Engineer: How does a small helical binder hold on to a surface where greasy side chains and exposed backbone sit among charged residues? That is the problem posed by a Phage-Barnase-EndoU-ColicinE5/D-RelE like nuclease 3 domain-containing protein from the DPANN group.

The target sequence is: MGIIFEVIDKINRKIHLSMERWSHIRQHHPNVEYSEEVRETLLHPDKIIMDEREGVENCFKYFKHKNQKSRFLKVVVRFLNTNGFVLSAHFVRDIR

The 64-residue starting binder is: NKKKKKKRKKRLMRLFRQANALWMRIKALKQQDAAQGSGANAAEIERLMREWRQVAREMQKLLP

Predicted complex (target, then binder):
Amino acid sequence: MGIIFEVIDKINRKIHLSMERWSHIRQHHPNVEYSEEVRETLLHPDKIIMDEREGVENCFKYFKHKNQKSRFLKVVVRFLNTNGFVLSAHFVRDIR
Amino acid sequence: NKKKKKKRKKRLMRLFRQANALWMRIKALKQQDAAQGSGANAAEIERLMREWRQVAREMQKLLP
Repeated sequence: MGIIFEVIDKINRKIHLSMERWSHIRQHHPNVEYSEEVRETLLHPDKIIMDEREGVENCFKYFKHKNQKSRFLKVVVRFLNTNGFVLSAHFVRDIR
Repeated sequence: NKKKKKKRKKRLMRLFRQANALWMRIKALKQQDAAQGSGANAAEIERLMREWRQVAREMQKLLP
């Protein structure tokens, strides 16, 4: 039951990142170096796009100082009832 | 500007609650059909999915 962080987004929705999901992100996407990058994307997204999967939203934020071509962090959030949790996060080149 | 932003947030939260209710009902009906090995709720599921998509489109207009 480990939680890395819990945030309230700009429209007052609660979203958390679990230790298990953070481990998954680190294992599959090691260039997501800091959980704070995920946290900042949830708090200050540049864009939010509704996913075709029910209850899923994709939050994007640009990270200017990443030494790589893919500088938008895409954070995938699933909402169950009124609470959300991070499913995954990885860097992409463009918002789509 | 602050009054508009507050109205947008309230509308978004209302739409979010609507989307969640639809999503939960869709999930429950799909689980029921899977447990029974049937398609008894197929028409209702399709109607709710269309409603969910409409709510999602409205949310997309208000999200950043």

Analyst: The site combines strands and loops. The binder's first helix lies against target I11, N12, R13, F79, N81 and T82, its second helix and tail meet target I48 and M50, and both helices reach target E54. All structures and outcomes here are computed predictions, with no assay behind them. Each mutant is compared with the reference, meaning the best design so far.

Engineer: Take L63A. In the binder's tail, L63 rests against target I48 and M50. What does alanine do?

Analyst: It is predicted to destabilize the complex greatly, and the mutant cannot be placed reliably on the target. A methyl group probably covers too little of that hydrophobic pair.

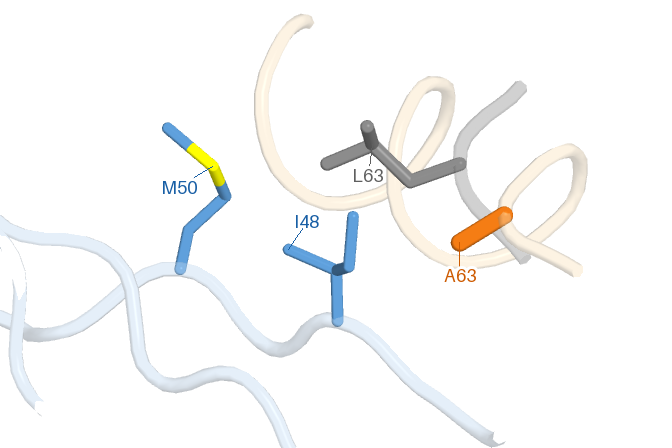
L63A beside target I48 and M50, with the old side chain gray, the new one orange and target residues blue. These views use one predicted model apiece and draw its polar contacts as dashes; a bond that most other predictions lack is treated as absent in the text.

Engineer: What about M49K? Binder M49, in the second helix, only grazes target E54.

Analyst: This change is predicted to stabilize the complex, so the mutant becomes the reference. K49 lies against target E54, and binder A56 gains contact with target M50. A positive side chain plausibly suits the nearby glutamate, although no salt bridge is evident.

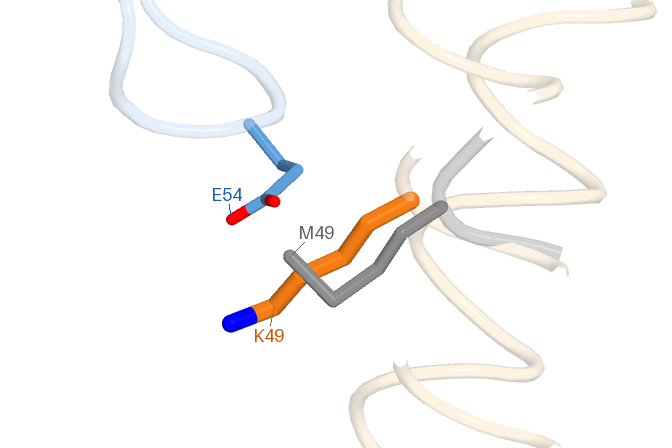
M49K near target E54.

Engineer: And L63S, a small polar residue in place of the leucine covering target I48 and M50?

Analyst: Expect a large destabilization. S63 hardly reaches either residue. Binder K9 also loses its hydrogen bond to the target K10 backbone, and K49 leaves target E54. Like alanine, serine seems to lack the necessary nonpolar bulk.

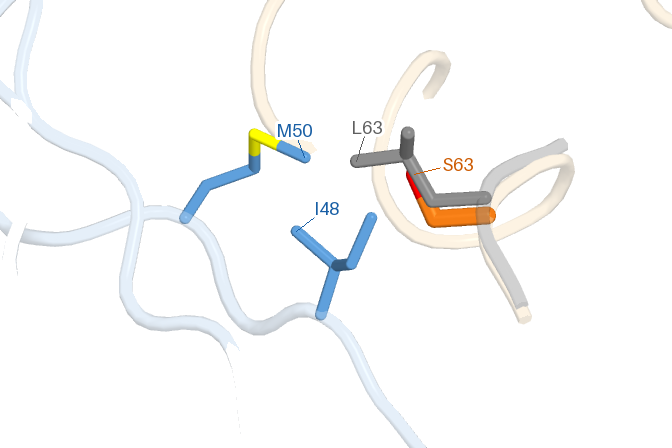
L63S with target I48 and M50.

Engineer: Suppose A56R comes with P64K. A56 touches target M50, while the terminal P64 sits against target I48 and shares a backbone-to-backbone hydrogen bond with it.

Analyst: Together they are predicted to destabilize the complex severely. R56 keeps the M50 contact and hydrogen-bonds to the backbone of target D51 and V56, but K64 merely brushes target D46, K47 and I48. Binder L63 loses target M50, and K49 loses target E54. A loosened tail may outweigh the new bonds, though the two changes cannot be separated.

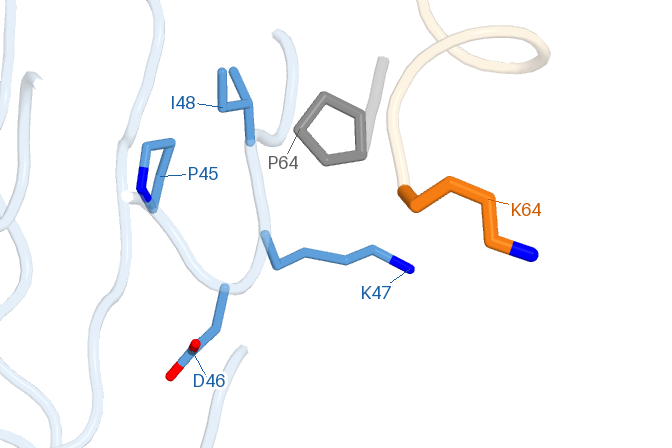
P64K with target P45, D46, K47 and I48.

Engineer: Then P64L alone, replacing the proline on target I48 with another nonpolar residue?

Analyst: The prediction is a sharply destabilized complex, with no dependable binding arrangement. Hydrophobicity alone is evidently insufficient. Proline's ring may fit this spot while holding the backbone in position for its hydrogen bond.

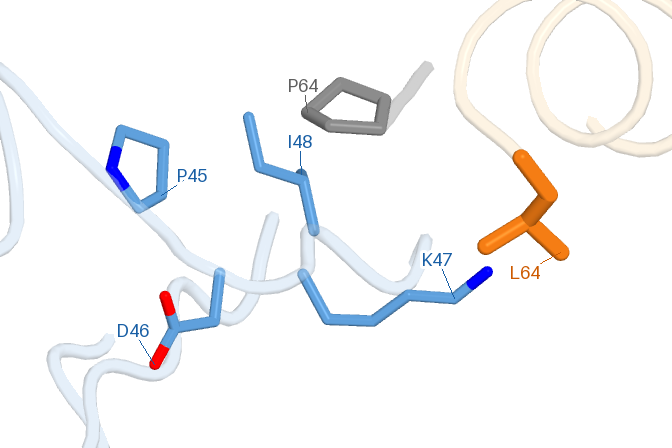
P64L overlaid on the earlier design's pose, near target P45, D46, K47 and I48.

Engineer: In the first helix, binder L12 leans on target I11. How does L12Y fare?

Analyst: It is predicted to destabilize the complex by a wide margin. Yet Y12 keeps the I11 contact and hydrogen-bonds to target R13 and E57, while binder F16 gains target N81. These contacts don't explain the result. One possibility is that the new bonds fail to repay the cost of stripping water from charged groups.

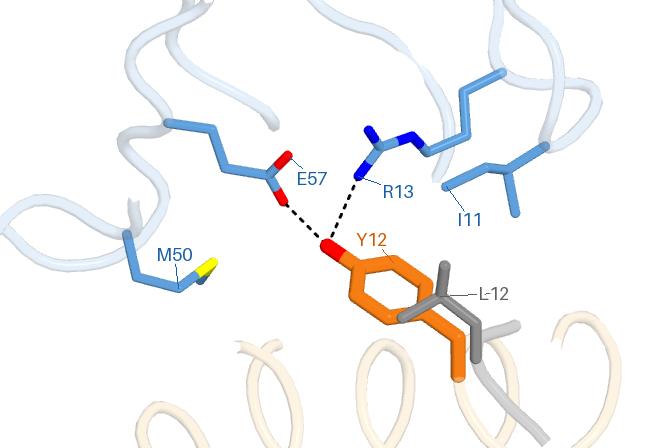
L12Y among target I11, R13, M50 and E57.

Engineer: What of M59Y in the second helix, where the methionine meets target M50?

Analyst: A large destabilization is predicted. Y59 touches target M50 and E57 and hydrogen-bonds to target R13 and E57. Binder M13 gains contact with target R13 and T82, and F16 with target N81. However, binder N20, K49 and Q60 lose their packing against target N81, E54 and M50, respectively. The rigid ring may shift the helices where flexible methionine could adapt.

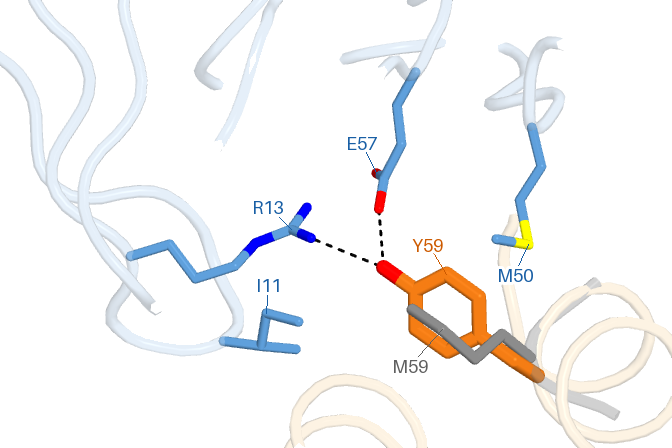
M59Y among target I11, R13, M50 and E57.

Engineer: Consider L12A with F16W. L12 contacts target I11, and F16, also in the first helix, nestles against target R13, F79 and T82.

Analyst: The pair is predicted to leave the complex heavily destabilized. Both new residues keep those partners, but binder K9 loses its bond to the target K10 backbone and K49 slips off target E54. Shrinking one side chain while enlarging its neighbour may reseat the helix, though neither change can be blamed individually.

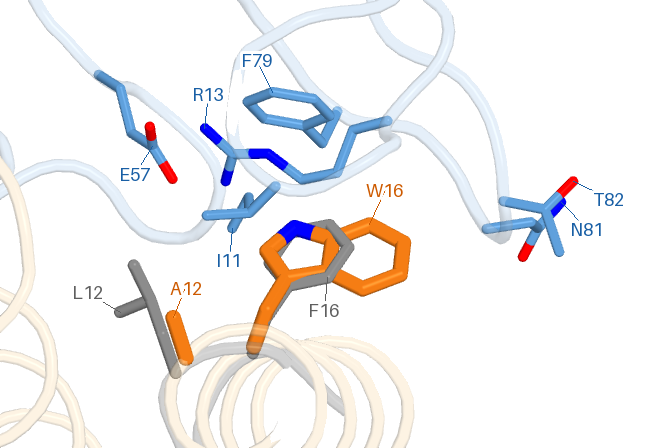
L12A and F16W with target I11, R13, E57, F79, N81 and T82.

Engineer: How about F16T with L63P? That alters the ring on target R13, F79 and T82 and the leucine on target I48 and M50.

Analyst: This mutant is predicted to destabilize the complex greatly, and its position on the target is uncertain. Both sites give up nonpolar bulk, and proline also constrains the tail, so either change could be responsible.

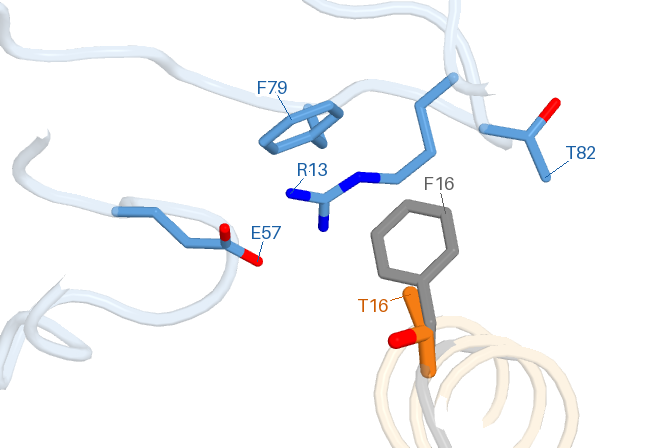
F16T overlaid on the earlier design's pose, with target R13, E57, F79 and T82.

Engineer: Binder W52, in the second helix, lies against target E54. What happens with W52Y?

Analyst: The complex is predicted to be stabilized, and this mutant is the new reference, carrying K49 and Y52. Tyrosine retains the E54 contact and adds a hydrogen bond to the backbone of target G55. It probably suits this loop by offering both a flat ring and a hydroxyl that can reach exposed backbone.

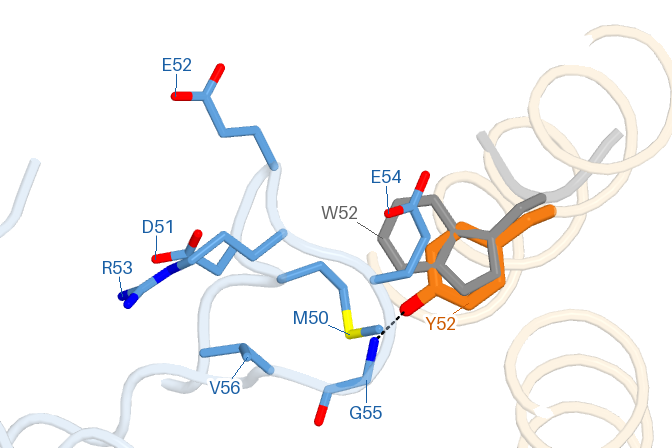
W52Y beside the target stretch from M50 to V56, including E54 and G55.

Engineer: And F16N by itself, putting an amide where the ring meets target R13, F79 and T82?

Analyst: Strong destabilization is the prediction, and no trustworthy placement emerges. A short polar side chain probably cannot replace the broad surface that phenylalanine presents to an aromatic ring and an arginine.

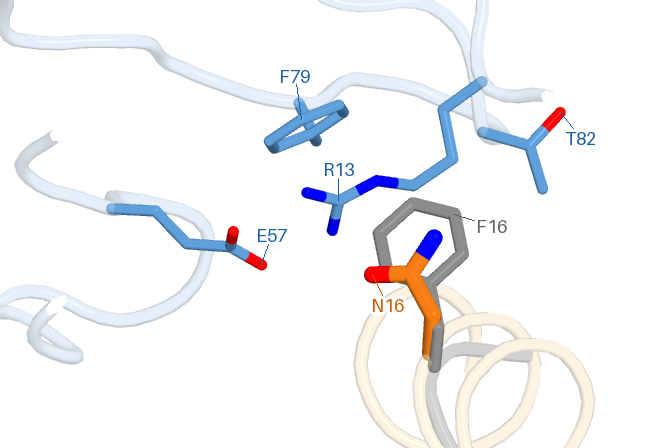
F16N overlaid on the earlier design's pose, with target R13, E57, F79 and T82.

Engineer: What does F16W do against those same target residues when L12 stays in place?

Analyst: It is predicted to destabilize the complex, though less drastically than asparagine. W16 holds on to target R13 and F79 but loses T82, and binder Q60 no longer lies snugly against target M50. An aromatic face seems to preserve part of the fit, while the larger ring may be awkward here.

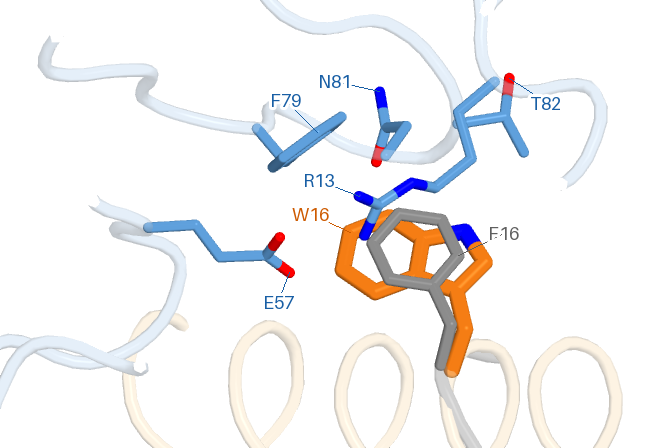
F16W with target R13, E57, F79, N81 and T82.

Engineer: In the tail, take L63K and P64I. The leucine covers target I48 and M50, and the proline contacts and hydrogen-bonds to target I48.

Analyst: Combined, they are predicted to destabilize the complex severely, leaving no reliable model of the interface. Lysine brings charge to a greasy patch, and isoleucine lacks proline's backbone restraint. Either could contribute.

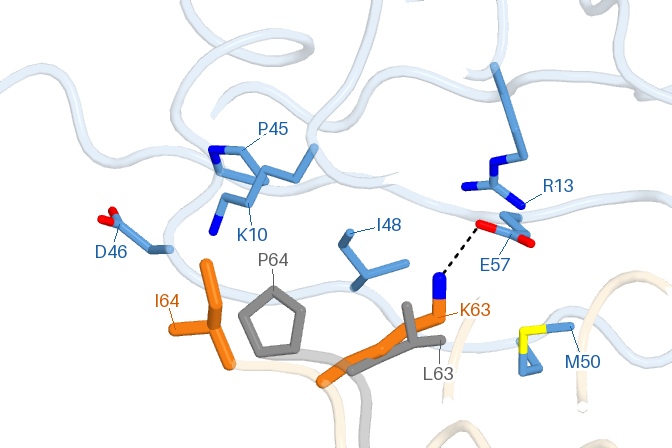
L63K and P64I with nearby target residues including P45, D46, I48 and M50.

Engineer: What about F16H with W23Y? F16 meets target R13, F79 and T82, while W23, further along that helix, lies on target E54 and G55.

Analyst: The predicted effect is a major destabilization, with the binding arrangement unresolved. Both rings become smaller and more polar, which may weaken the packing. This mutant cannot tell us whether tyrosine alone would be tolerated at binder position 23.

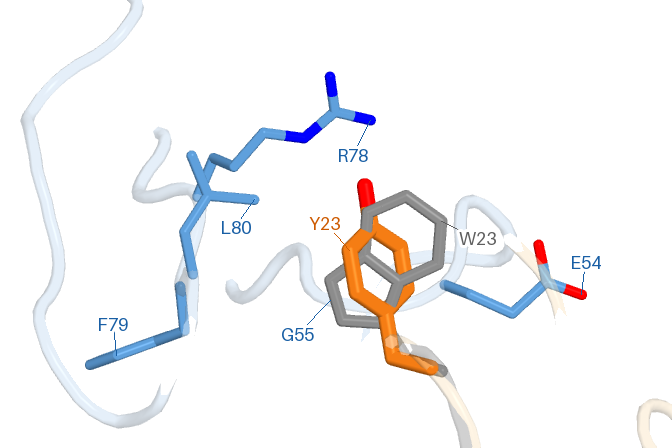
W23Y overlaid on the earlier design's pose, with target E54, G55, R78, F79 and L80.

Engineer: Now Q60W with L63I. Binder Q60, late in the second helix, hydrogen-bonds to the backbone of target I48 and M50 and touches M50. L63 contacts both residues.

Analyst: The complex is predicted to be greatly destabilized, and the mutant finds no convincing position. Tryptophan cannot reproduce the glutamine amide's ability to both donate and accept hydrogen bonds, and isoleucine branches differently from leucine. Both are plausible causes, but neither is isolated.

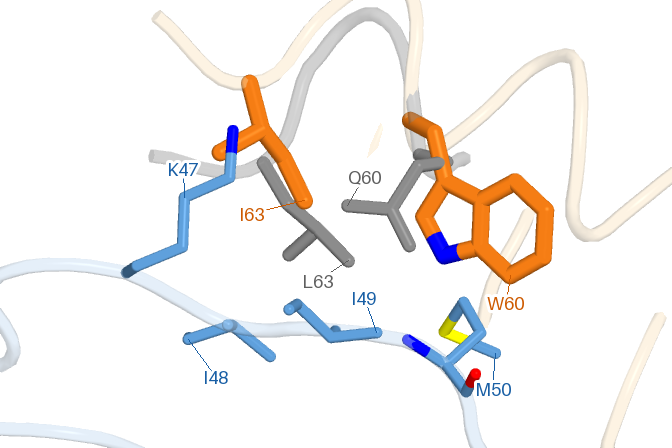
Q60W and L63I overlaid on the earlier design's pose, with target K47, I48, I49 and M50.

Engineer: In the first helix, take N20D with I26L. N20 touches target N81 and T82 and hydrogen-bonds to their backbone, while I26 just skims target E54.

Analyst: These changes are predicted to stabilize the complex, and both join the reference. D20 keeps the same contacts and bonds, L26 settles against target E54, and binder W23 gains target R78. A carboxylate may accept backbone hydrogen bonds more strongly, and leucine generally suits helices better than isoleucine. The credit belongs to the pair.

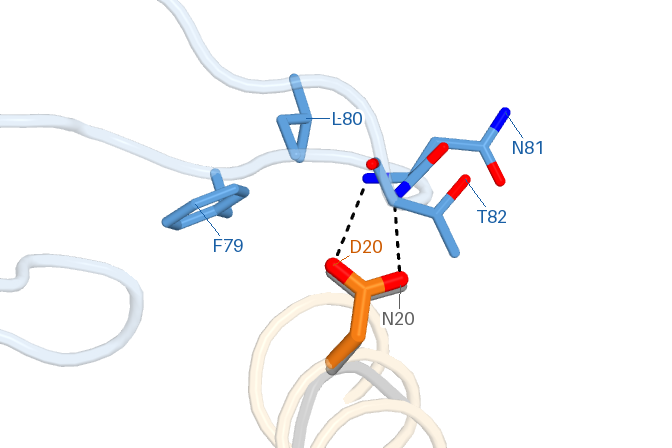
N20D with target F79, L80, N81 and T82.

Engineer: And K9N with F16L? Binder K9 now rests on target I11, and F16 on target R13, F79 and T82.

Analyst: This combination is predicted to destabilize the complex greatly, with no credible docked structure. Asparagine lacks lysine's long hydrocarbon stem, and leucine lacks a flat aromatic face. Either loss might matter.

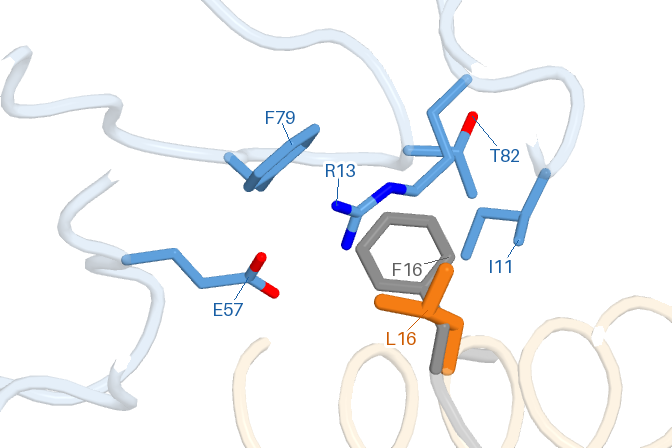
F16L overlaid on the earlier design's pose, with target I11, R13, E57, F79 and T82.

Engineer: Which design comes out best overall?

Analyst: The one carrying N20D, I26L, M49K and W52Y. It is predicted to stabilize the complex greatly relative to the start, and its interface is modelled with confidence.

Its sequence is: NKKKKKKRKKRLMRLFRQADALWMRLKALKQQDAAQGSGANAAEIERLKREYRQVAREMQKLLP

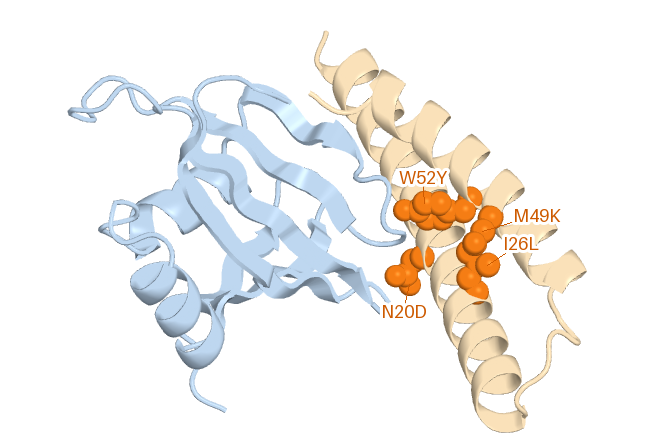
The whole final complex, with the target pale blue, the binder pale orange and side chains that differ from the start as orange spheres.

Engineer: So what does this target want from a binder?

Analyst: The predictions favor close-fitting nonpolar side chains supported by hydrogen bonds to the target's backbone. In the first helix, that means phenylalanine at 16 against target R13, F79 and T82, and leucine at 12 against target I11. At target I48 and M50, they favor binder M59, L63 and P64, with the amide of Q60 and the backbone of P64 supplying hydrogen bonds.

Around target E54 and G55, they favor tyrosine at binder position 52 and lysine at 49, although the lysine's direct contact does not persist in the final model. Binder W23 spans this loop and target R78 and L80, and bonds to the target F79 backbone. Aspartate at 20, facing the backbone of target N81 and T82, is favored together with leucine at 26.

They argue against shrinking binder L63, replacing P64, or trading F16 for a small polar residue or a larger ring. Tyrosine at 12 or 59 is also disfavored despite its hydrogen bonds to target R13 and E57, so an added bond does not by itself promise better predicted binding.